A nanobody against holo-[acyl-carrier-protein] synthase

We began with a nanobody whose CDR3 and framework lay against a helical face of holo-[acyl-carrier-protein] synthase from Actinomycetota, with CDR2 reaching toward the neighbouring strands. All structures and binding changes here came from computation, and none was measured in the lab. Residues are numbered sequentially along each chain, without an antibody numbering scheme.

Target: MDHAGNIAGIGVDIVSVERIRVAAERSKAFLTRNFSDAELTYCLSQKEKYQHLAARFAAKEAVAKALGAGMKPTQVEVVHGPGGAPLARLSGTLQREHPDKRLFLSLSHDGEYAVAFCVAA

Starting nanobody: EVQLVESGGGLVQPGGSLRLSCAASGRTLSTFTVGWFRQAPGQEREFVALISSRGGRTDYSDSAKGRFTISRDNAKNTVYLQMNSLKPEDTGVYFCAAVDLVESFKFYWGQGTQVTVSS

The binder's L101, F107, F37, F47, L50 and W109 covered the target helix running from D37 to S45. Its F105 reached across to the target's K28, L31 and T32, while its D59 formed a salt bridge with the target's R89 but sat near the like-charged E77. Each round altered the binder, starting from the best design so far, which we call the template.

1. We begin by flagging L101I as probably looser than the template. This CDR3 leucine had rested on the target's D37 and L40, whereas isoleucine kept only D37. Isoleucine has the same atoms but branches closer to the backbone, so shape may have mattered here.

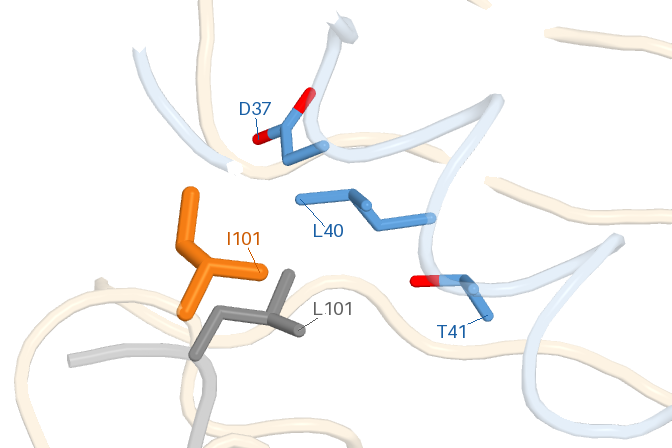
L101I beside the target's D37, L40 and T41, with the old side chain gray, the new one orange and target residues blue. Only one of the repeated predictions is pictured each time, with dashes for its possible hydrogen bonds; a bond that most other predictions lack is treated as absent in the text.

2. The predicted affinity conferred by L101V+S104R trailed that of the template. The variant could not be placed reliably on the target. Valine shortened a contacting CDR3 side chain, and arginine added charge where serine had made no lasting contact, but we could not separate their effects.

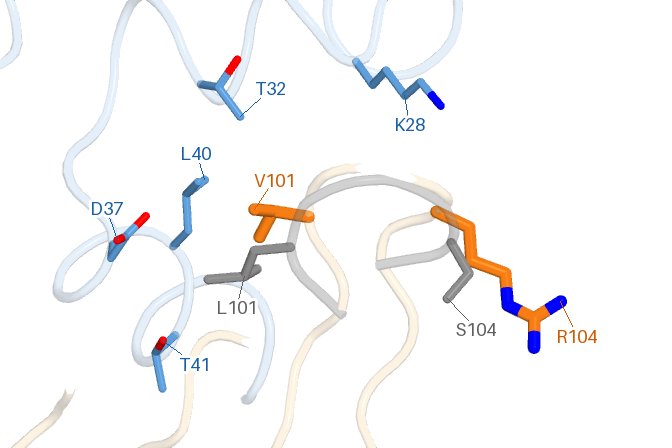
L101V+S104R with the target's K28, T32, D37, L40 and T41.

3. According to the prediction, F107I made the binder no better or worse at holding the target. In CDR3, phenylalanine had covered the target's T41, L44 and S45, and isoleucine gave up T41. A smaller hydrophobic group apparently sufficed, though the template kept phenylalanine.

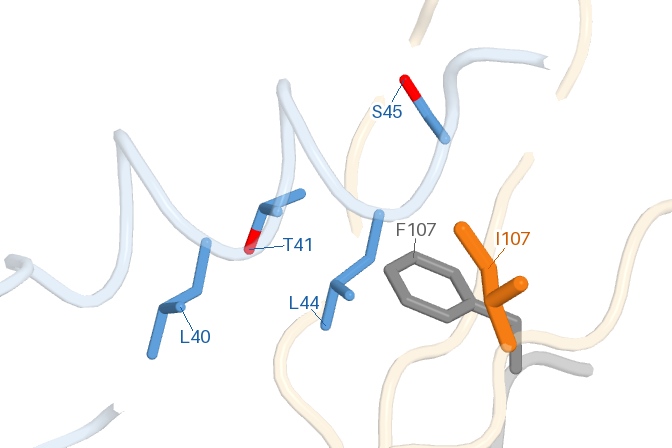
F107I with the target's L40, T41, L44 and S45.

4. With V99I, binding was likely to be comparable. This CDR3 valine had only grazed the target's T41, while the longer isoleucine settled against T41 and L44. There was evidently room, but the added packing brought no clear benefit, and valine stayed.

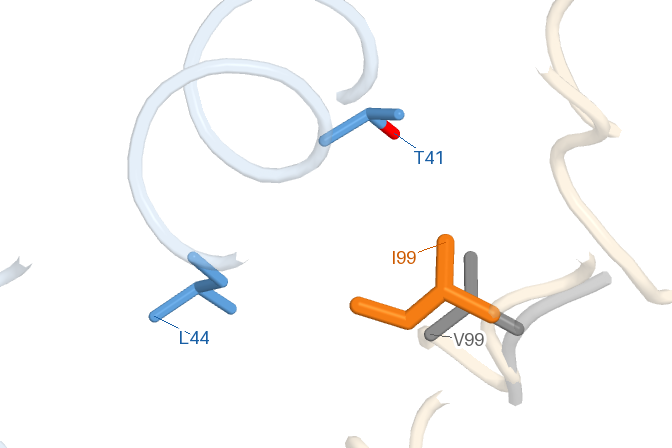
V99I with the target's T41 and L44.

5. T33S was flagged as probably tighter than the template. Threonine in CDR1 had merely brushed the target's D37 and T41, but serine nestled against T41 and hydrogen-bonded to it. In CDR2, L50 gained contact with the target's Y42, S53 a hydrogen bond to D37, and D59 contact with V79. Removing a methyl group may have let the binder seat more closely. This became the template.

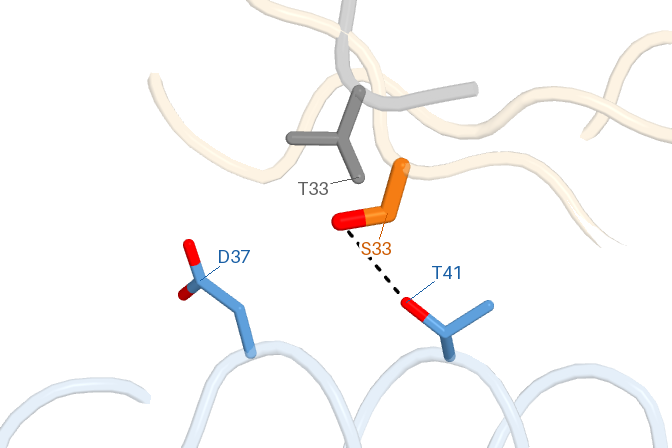
T33S with the target's D37 and T41.

6. The computed affinity with L101P fell below the template's. Proline kept the target's D37 but lost L40. The binder's F105 picked up L40, and E103 gained a backbone hydrogen bond to the target's K28, yet these evidently did not compensate. Proline's short reach or its constraint on the loop could have been responsible.

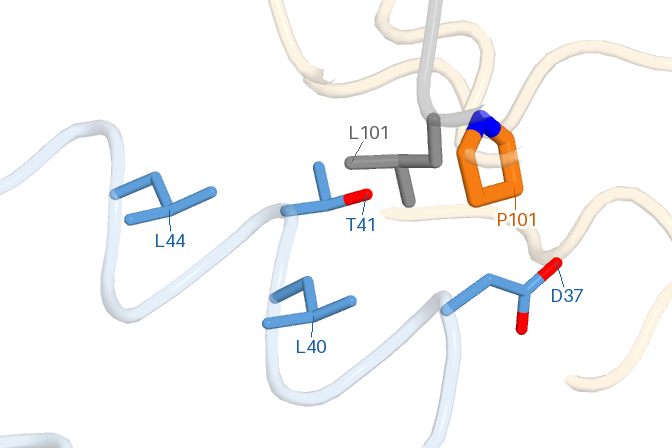
L101P with the target's D37, L40, T41 and L44.

7. By the prediction, S33T+K106E left the binder worse at holding the target. Threonine lost the hydrogen bond to the target's T41, the binder shifted, and the CDR2 contacts gained in round 5 disappeared. Neither lysine nor glutamate at CDR3 position 106 touched the target consistently. The reversion was the likelier cause, given round 5, although the charge reversal may have contributed.

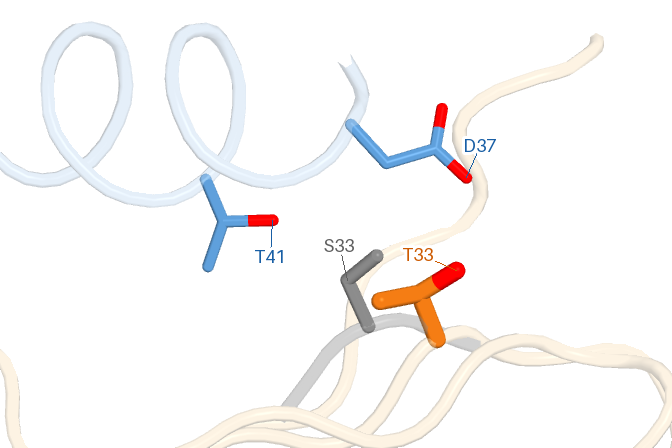
S33T with the target's D37 and T41.

8. When L101I was made on the S33 template, binding was likely to be far poorer. This time isoleucine retained both of leucine's partners, the target's D37 and L40. Elsewhere, the binder's L50 lost Y42, while D62 and W109 gained the target's P82 and S45. These contacts did not explain so large a drop, and they showed that losing L40 could not be the whole story at this position.

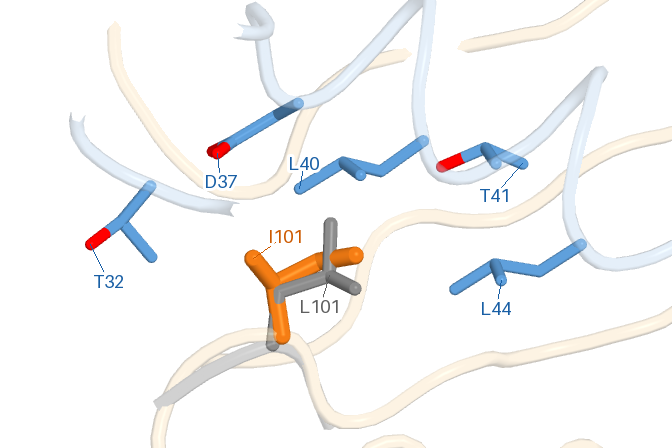
L101I with the target's T32, D37, L40, T41 and L44.

9. F105S was flagged as probably much looser than the template. The CDR3 phenylalanine had lain across the target's K28, L31 and T32, whereas serine only skimmed K28, L31 and L44. The binder's D59 also lost the target's V79. A small polar group presumably left this largely nonpolar patch uncovered.

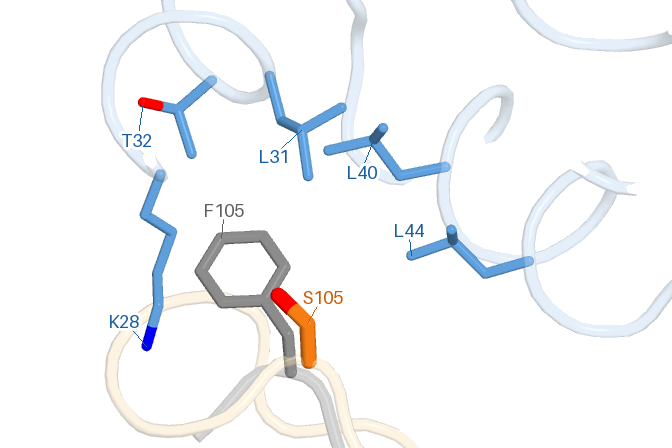
F105S with the target's K28, L31, T32, L40 and L44.

10. The affinity predicted for L101H lagged far behind the template's. Leucine's fit against the target's D37 and L40 gave way to a model with no dependable binding position. We therefore had no new contacts to interpret, though a flat, polar ring may be a poor stand-in for leucine's shape.

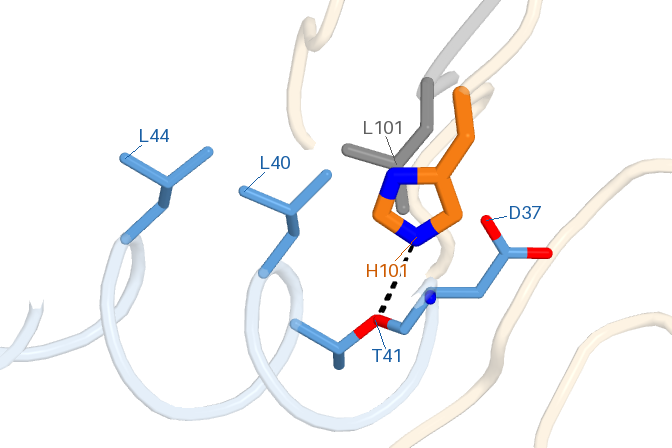
L101H with the target's D37, L40, T41 and L44.

11. According to the prediction, V99H made the binder better at holding the target. Valine by now rested on the target's T41 alone, while histidine spanned L40, T41 and L44 and hydrogen-bonded to T41. The binder's T58 also gained a backbone hydrogen bond to the target's R89. A ring with polar nitrogens plausibly suited a hydroxyl flanked by leucines, and H99 joined the template.

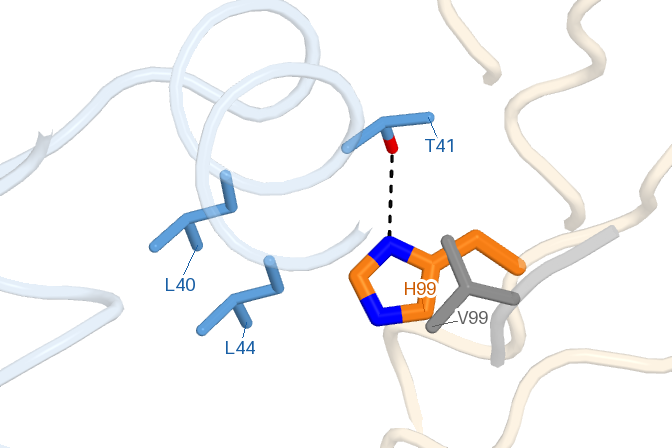
V99H with the target's L40, T41 and L44.

12. With S53R+R57S, both in CDR2, binding was likely to be better. S53 had hydrogen-bonded to the target's D37, and arginine met that acid with a salt bridge, packing and a backbone hydrogen bond. R57 had paired with the target's E77 but sat near the positive R89, whereas serine hydrogen-bonded to both. The binder's S52 gained contact with D37, and S33 lost its packing against T41. Together the substitutions seemed to match the target's charges better, and both were carried forward.

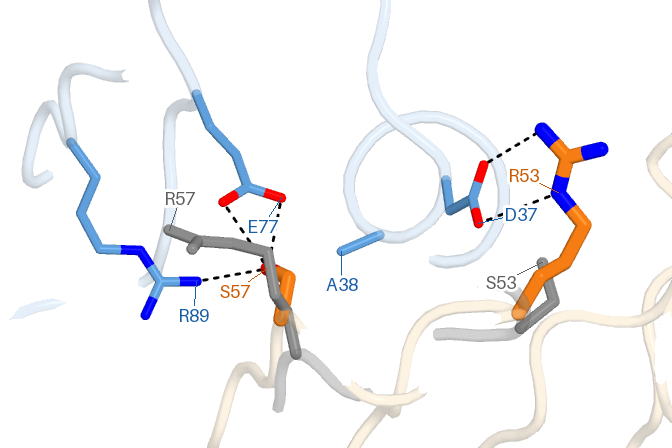
S53R+R57S with the target's D37, A38, E77 and R89.

13. F105M was flagged as probably indistinguishable from the template. Methionine preserved contact with the target's K28 and L31 and exchanged T32 for L44. Set beside the serine result, this suggested that hydrophobic bulk mattered more than an aromatic ring. The template kept phenylalanine.

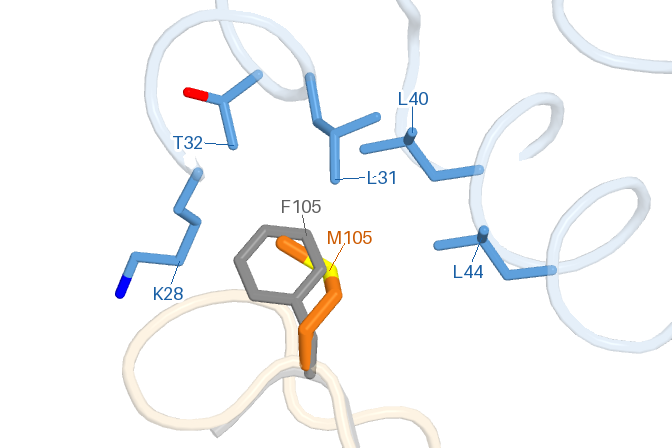
F105M with the target's K28, L31, T32, L40 and L44.

14. The modelled affinity with S57R was lower than the template's. Serine's hydrogen bonds to the target's E77 and R89 were replaced by a salt bridge to E77 and close contact with R89, whose like charge may have outweighed that bridge. The binder's S33 regained packing on T41, and S52 lost D37. This isolated a benefit of S57, while R53 remained untested on its own.

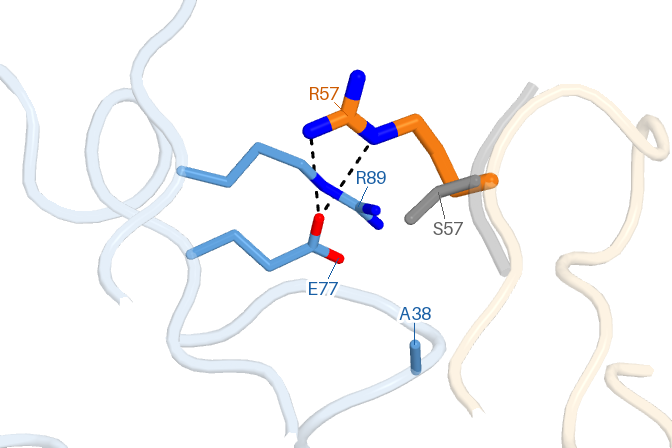
S57R with the target's A38, E77 and R89.

15. In the prediction, L50K+S52R made the binder far worse at holding the target. In CDR2, L50 had covered the target's A38, T41 and Y42, and S52 had sat against D37. The variant found no reliable placement. Long, charged side chains may have crowded this close-fitting region, but neither substitution could be blamed individually.

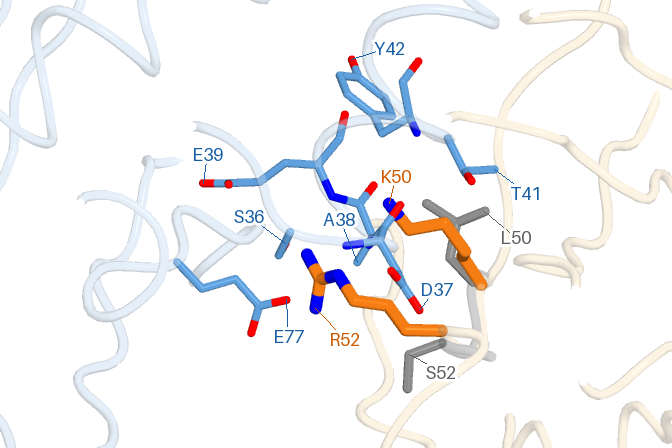
L50K+S52R laid onto the earlier design's pose, with the target's S36, D37, A38, E39, T41, Y42 and E77.

16. If E103R was made, binding was likely to be much the same. This CDR3 glutamate had made a backbone hydrogen bond to the target's K28, and arginine had no persistent contact. Neither that bond nor the charge seemed important, and glutamate stayed.

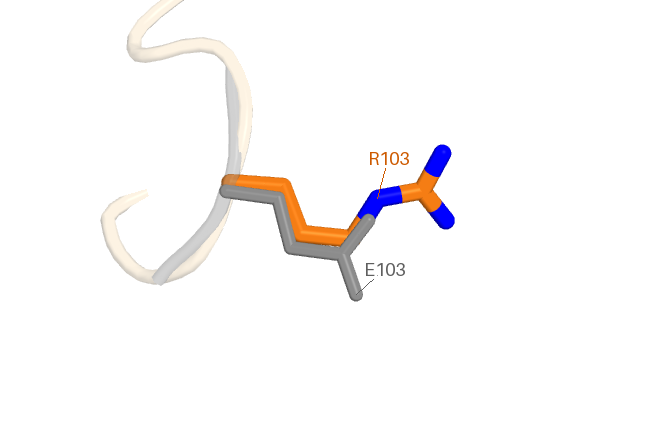
E103R, with no target residue close enough to be drawn.

17. H99F was flagged as probably level with the template. Phenylalanine retained the target's L44 but lost L40 and T41, including the hydrogen bond. The contacts did not explain the tie, which cautioned against crediting histidine's gain to that bond alone. A ring may have been what counted, and histidine was kept.

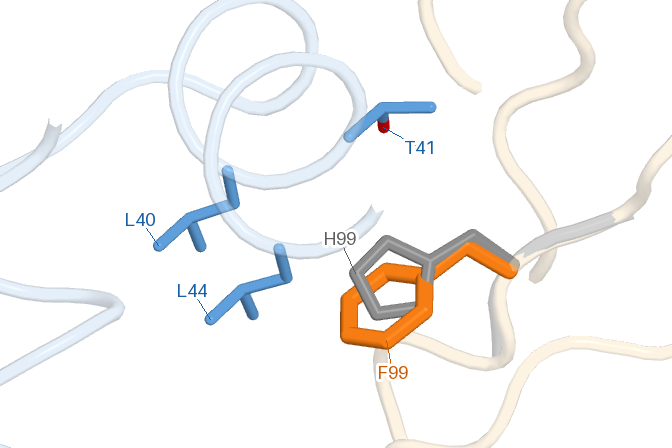
H99F with the target's L40, T41 and L44.

The best design was the template reached in round 12, carrying T33S+S53R+R57S+V99H. It was predicted to bind far better than the starting nanobody, with a confidently modelled interface.

Final nanobody: EVQLVESGGGLVQPGGSLRLSCAASGRTLSTFSVGWFRQAPGQEREFVALISRRGGSTDYSDSAKGRFTISRDNAKNTVYLQMNSLKPEDTGVYFCAAHDLVESFKFYWGQGTQVTVSS

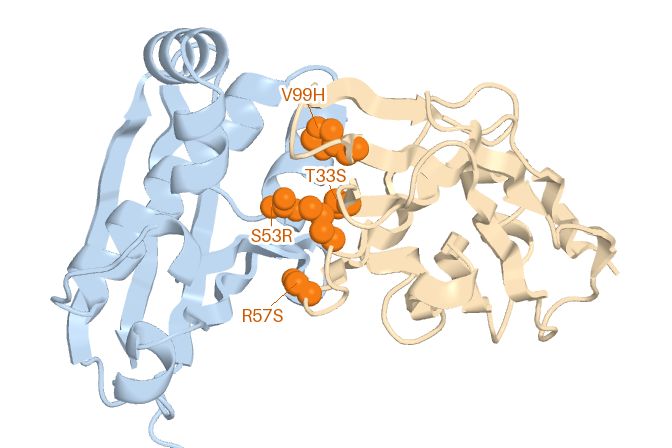
The final complex, with the target pale blue, the binder pale orange and side chains that differ from the start as orange spheres.

So what did this target want? The predictions favored close coverage of its D37 to S45 helix. On the binder, that meant serine at 33 beside the target's T41, a ring such as histidine or phenylalanine at 99, and leucine at 101, where every replacement tried fared worse. Position 105 needed a large hydrophobic side chain, phenylalanine or methionine, over the target's K28 and L31, while 107 accepted phenylalanine or isoleucine.

In CDR2, the predictions favored neutral serine at 57 between the target's opposite charges, E77 and R89, accompanied by arginine at 53 facing D37. The binder's F37, F47 and L50 completed the helix contact, and D59, D62 and K65 met the target's V79 to G83 stretch, though none was varied alone. The changes to avoid, by these predictions, were replacing L101, shrinking 105 to serine, restoring threonine at 33 or arginine at 57, and introducing long positive side chains together at 50 and 52.